Nanobody variants against a bacterial methylated-DNA--protein-cysteine methyltransferase

The starting design is a 121-residue nanobody (VHH) modelled against a bacterial methylated-DNA--protein-cysteine methyltransferase, a DNA repair protein. All structures and binding outcomes here are computed predictions, not measurements.

Target sequence: MQHMVDYLSPVGMIEITGTEDAICSIMFSEREEIEHRVQENTPSVVQDCYHQLIEYFNGARKVFTFPIWNAGTPFQKNVWSALTSISFGETATYKEIAVAIGNEKSIRAVGNANGKNKLNIVVPCHRIIGSNGKLTGYGGGLWRKEWLLQHENVLTNKENNKN

Starting design: QWQLVESGGGLVQAGGSLRLSCTASGFTFSRFYMGWYRQTAGNEREWVALIIRGGSPAYADSVKGRFTISRDNAKNTVYLQMNSLKPEDTAVYYCTAYDYDPSESSSGIYWGQGTPVTVSS

Numbering runs sequentially along each chain and follows no antibody scheme. In the binder's CDR1, Y33 hydrogen-bonds to target E30 and rests against target W143. In CDR2, R53 forms a salt bridge with target E30, S56 hydrogen-bonds to the backbone of target E32, and I52 and A58 cover target L8. In CDR3, Y98 meets target W143, Y100 meets target E30, and I109 lies across the target's helical W143, E146 and W147. Framework residues Y37, W47 and D61 between them reach target W147, P10 and N58.

Each candidate is built on the template, meaning the best design so far, and compared with it. Substitutions always refer to the binder.

1. G54Y/S107Y. G54 in CDR2 grazes target E32, and S107 in CDR3 has no steady partner. The pair is predicted to be unfavorable for binding. No reliable pose emerges, so neither tyrosine can be singled out. The starting design remains the template.

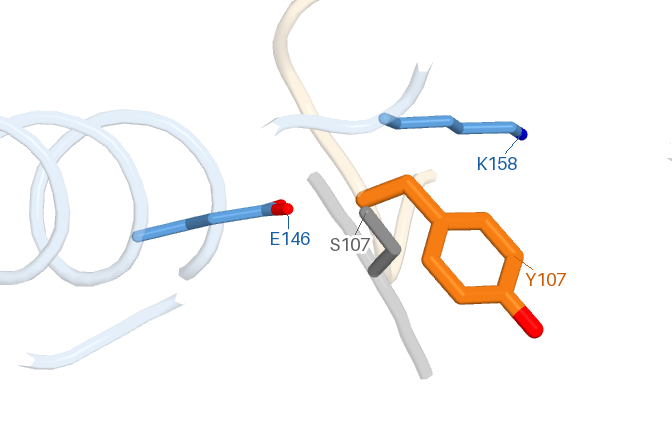
S107Y near target E146 and K158, with the old side chain gray, the new one orange and target residues blue. Here and below, any dashes link polar atoms that lie close in one sampled model; the description keeps to bonds found in a majority of the models.

2. G54S/P57A. Both positions lie in CDR2, where G54 skims target E32 and P57 skims target L8. The variant gives a large predicted affinity gain. S54 packs against target E32 and hydrogen-bonds to both its side chain and its backbone, while binder R53 adds packing and a backbone hydrogen bond to the same glutamate. A57 stays marginal. The serine network is the likely reason, although the substitutions are not tested separately. Both enter the template.

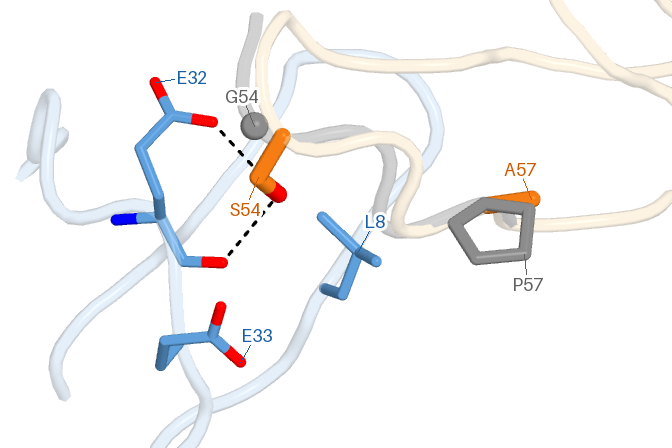
G54S/P57A with target L8, E32 and E33.

3. L50F/D99R. L50 in CDR2 sits against target P10, and D99 in CDR3 only brushes target W143. Under this variant, interaction with the target is expected to be strongly disfavored. The binder cannot be placed with confidence. Phenylalanine may fit poorly against the proline, or the charge reversal may disturb CDR3.

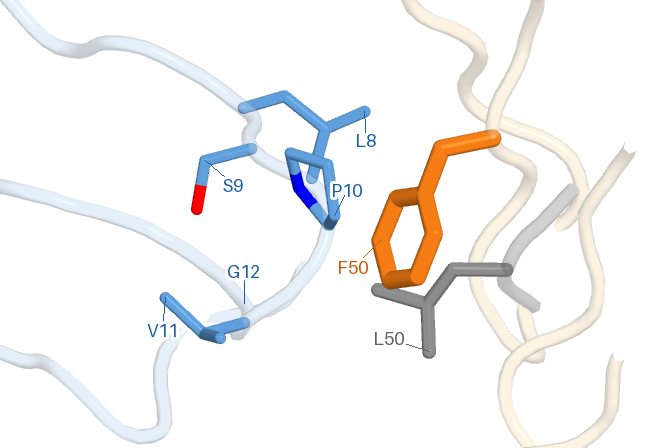
L50F beside the target stretch from L8 to G12, including P10.

4. Y33F/S56A. Y33 hydrogen-bonds to target E30 and leans on target W143; S56 now has only glancing contact with target L8 and E32. Carrying this pair, the modelled complex appears far less stable than the template. F33 keeps the tryptophan contact without the hydrogen bond, and A56 just reaches target L8. Each substitution removes a hydroxyl, but the contacts do not establish which loss matters or why the cost is so large.

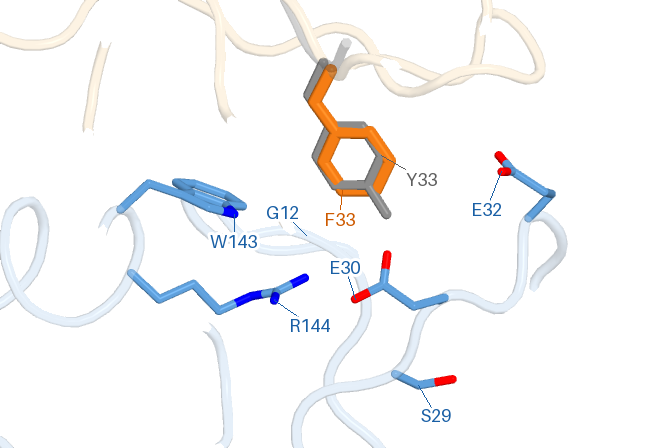
Y33F among target E30, E32, W143 and R144.

5. R53K/Y98F. R53 forms salt bridges with target E30 and E32, supported by hydrogen bonds, and Y98 rests on target W143. The calculations indicate that the pair strongly disfavors complex formation. There is no dependable pose to inspect. Both substitutions are conservative, which suggests that at least one position needs more than a positive charge or an aromatic ring.

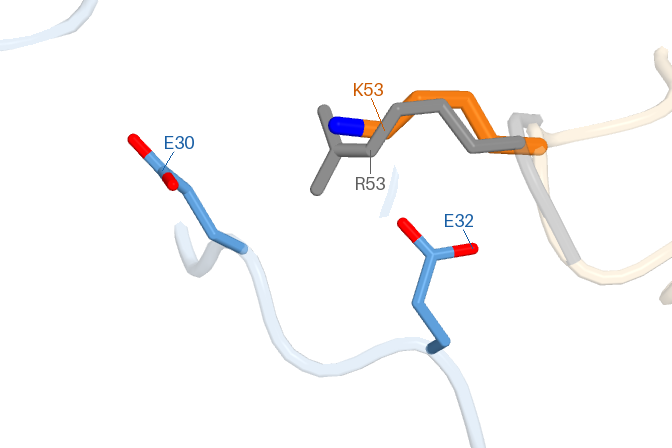
R53K with target E30 and E32.

6. R53K/G108Y. R53 bridges target E30 and E32, while G108 in CDR3 lightly touches target W143 and E146. The predicted verdict is a loss. K53 retains packing and a backbone hydrogen bond to target E32 but makes neither salt bridge, and Y108 settles against target L142. Arginine's broad guanidinium group may suit this acidic loop better than lysine's amine, though replacing the glycine could also contribute.

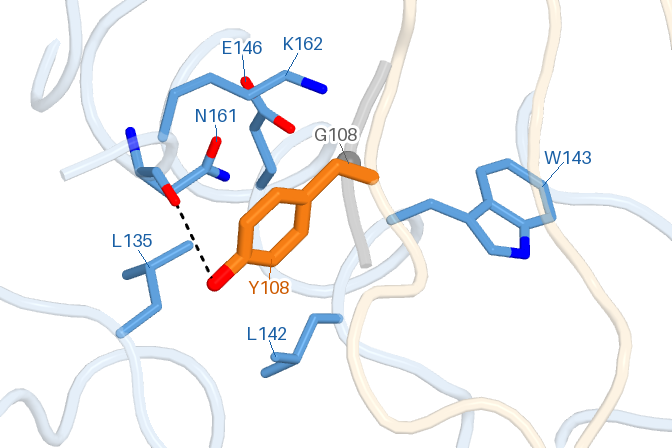
G108Y near target L142, W143 and E146.

7. Y98F. This removes only the hydroxyl from the CDR3 tyrosine that lies against target W143. Y98F is predicted to be strongly unfavorable for binding. F98 still meets the tryptophan, and binder I109 loses its backbone hydrogen bond to target E146. The hydroxyl seems important, perhaps for positioning CDR3, but these contact changes alone do not explain the size of the effect.

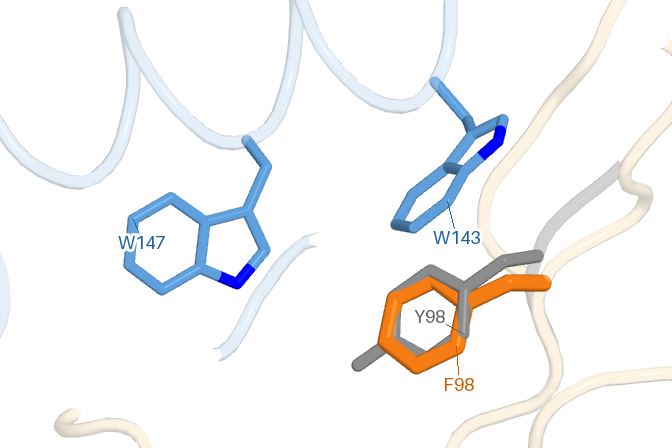
Y98F with target W143 and W147.

8. G108K. The glycine sits at the edge of contact with target W143 and E146. The variant gives a large predicted affinity loss. Modelling finds no convincing arrangement of the complex. A side chain here may crowd the target helix, or the loop may need a backbone shape that glycine adopts most easily.

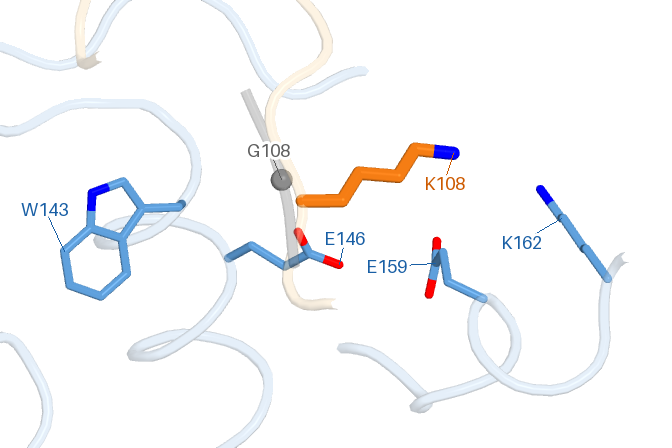
G108K near target W143, E146, E159 and K162.

9. Y100R. Y100 in CDR3 packs against target E30. Under Y100R, interaction with the target is expected to be favored. R100 forms a salt bridge with that glutamate and lies along target W143, which plausibly accounts for the gain. Binder I109 loses its backbone hydrogen bond to target E146 here too, so that loss is unlikely to explain candidate 7 by itself. Y100R joins the template.

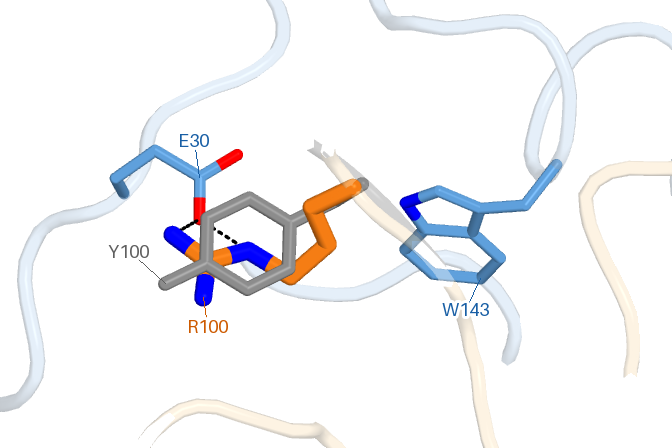
Y100R with target E30 and W143.

10. G108I. In the current template, the backbone of G108 hydrogen-bonds to target E146. Carrying G108I, the modelled complex appears much less stable than the template. No trustworthy pose results. A branched hydrophobic residue fares poorly just as lysine does, pointing to limited room or backbone geometry more than to charge.

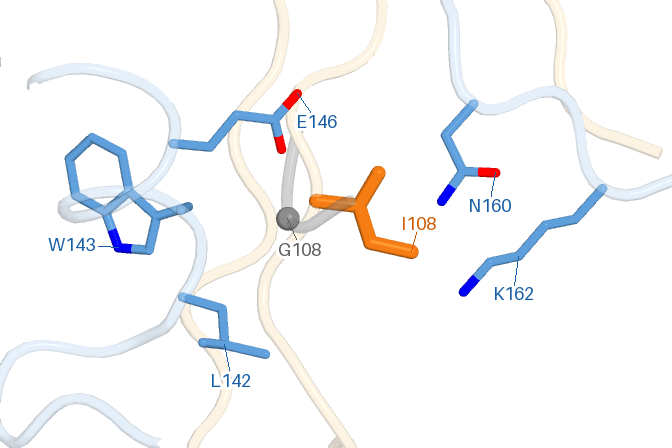
G108I near target L142, W143 and E146.

11. S54R/G108Y. S54 holds a hydrogen-bond network with target E32, and G108 bonds through its backbone to target E146. The calculations indicate that the pair strongly disfavors complex formation. R54 keeps its packing and its own backbone hydrogen bond to target E32 but loses the rest of the network, although binder S56 regains a bond to that residue's backbone. Y108 trades the bond to target E146 for contact with target L142. Both sites probably prefer small residues, but their shares cannot be separated.

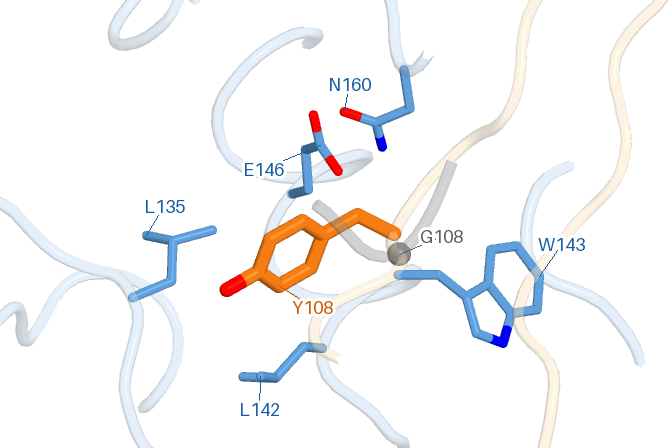
G108Y with target L135, L142, W143, E146 and N160.

12. R100E/S107R. R100 pairs with target E30 and contacts target W143, while S107 now hydrogen-bonds to target E146. The predicted verdict is a gain. E100 hydrogen-bonds to target W143 and forms a salt bridge with target R144, whereas R107 only brushes target L142 and W143. Binder Y37 adds packing against target W147, and binder I109 recovers its backbone bond to target E146. Hydrogen bonds from binder Y33 to target E30 and from binder S54 to the target E32 side chain disappear, so neither looks indispensable. The charge reversal may work because position 100 can reach both acidic and basic partners, though neither substitution is isolated. Both enter the template.

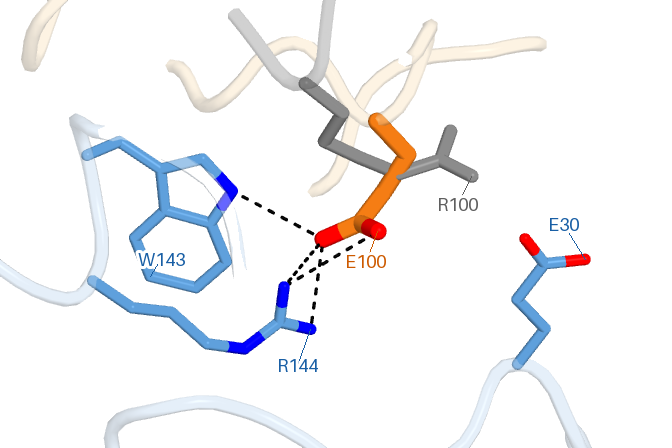
R100E with target E30, W143 and R144.

13. Y98I/R107W. Y98 lies against target W143, and R107 makes only light contact with target L142 and W143. The pair is predicted to be strongly unfavorable for binding. The binder's placement is uncertain. Given candidate 7, losing the tyrosine is a likely cause, though the added tryptophan may also interfere.

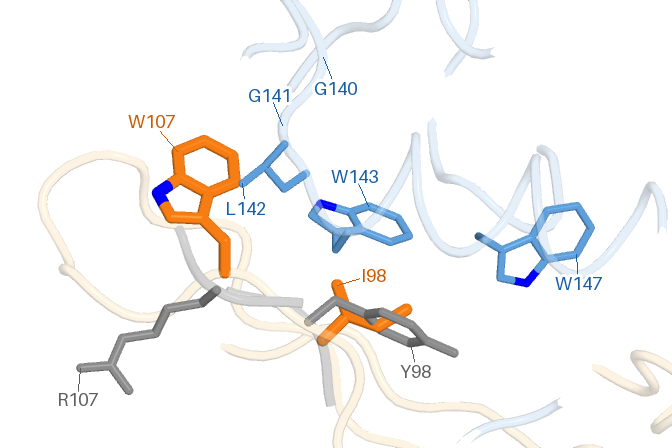
Y98I/R107W near target L142, W143 and W147.

14. L50A/S106F. L50 covers target P10, and S106 in CDR3 grazes target L142. The variant gives a large predicted affinity loss. Without a reliable pose, the cause stays open: alanine may leave a gap over the proline, or phenylalanine may be too bulky for its place in the loop.

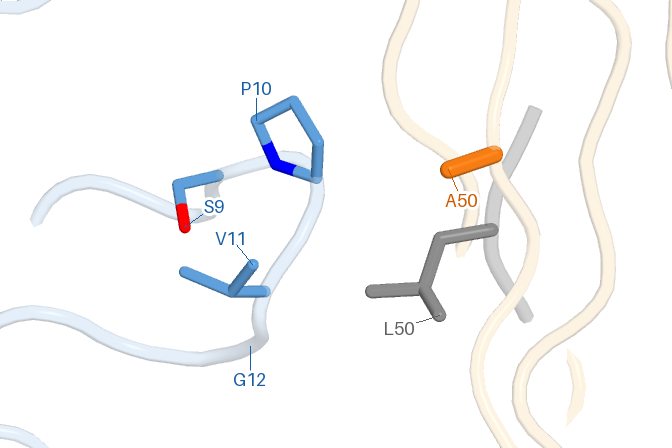
L50A beside target S9, P10, V11 and G12.

15. Y98W/E100W. Y98 rests on target W143, while E100 hydrogen-bonds to that tryptophan and pairs with target R144. Under this variant, interaction with the target is expected to be strongly disfavored. The model yields no well-defined complex. Two indole rings probably overcrowd this patch, and W100 cannot supply the salt bridge.

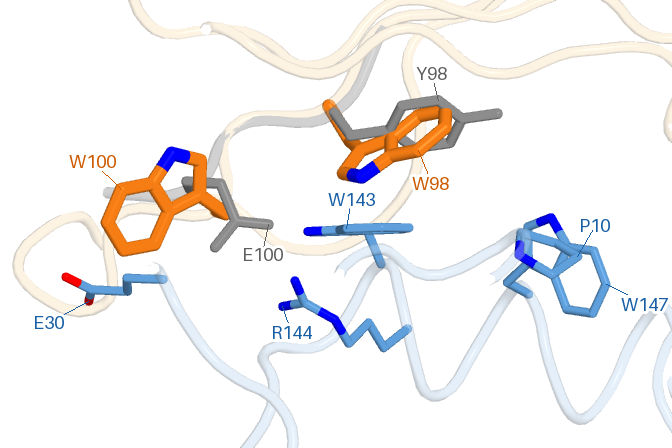
Y98W/E100W laid onto the template's pose, with target P10, E30, W143, R144 and W147.

The best design overall is candidate 12, which differs from the start by G54S/P57A/Y100E/S107R. It ranks far above the start in predicted binding, and its interface is modelled with confidence.

Final design: QWQLVESGGGLVQAGGSLRLSCTASGFTFSRFYMGWYRQTAGNEREWVALIIRSGSAAYADSVKGRFTISRDNAKNTVYLQMNSLKPEDTAVYYCTAYDEDPSESSRGIYWGQGTPVTVSS

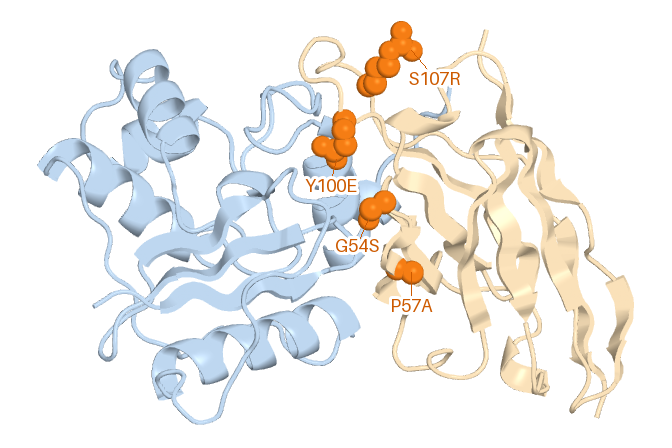
The whole final complex, with the target pale blue, the binder pale orange and the side chains that differ from the start as orange spheres.

The predictions favor a binder that engages three patches of this target. At the acidic loop around target E32, they favor arginine at binder position 53 for a salt bridge and a small hydrogen-bonding serine at 54, tested together with alanine at 57. Over target L8 and P10, they favor hydrophobic cover from binder W47, L50, I52 and A58. Along the helix bearing target W143 and W147, binder Y33, Y37, Y98 and I109 supply the packing. Binder position 100 does best with a charged side chain that finds a partner: arginine for target E30 or, alongside binder R107, glutamate for target R144.

The clearest things to avoid, each predicted from single substitutions, are removing the hydroxyl of binder Y98 and replacing binder G108 with a large residue. Paired substitutions also argue, less directly, against lysine at 53, bulk at 54, resizing L50, removing the hydroxyls at 33 and 56 together, and adding aromatic rings at 106 or 107.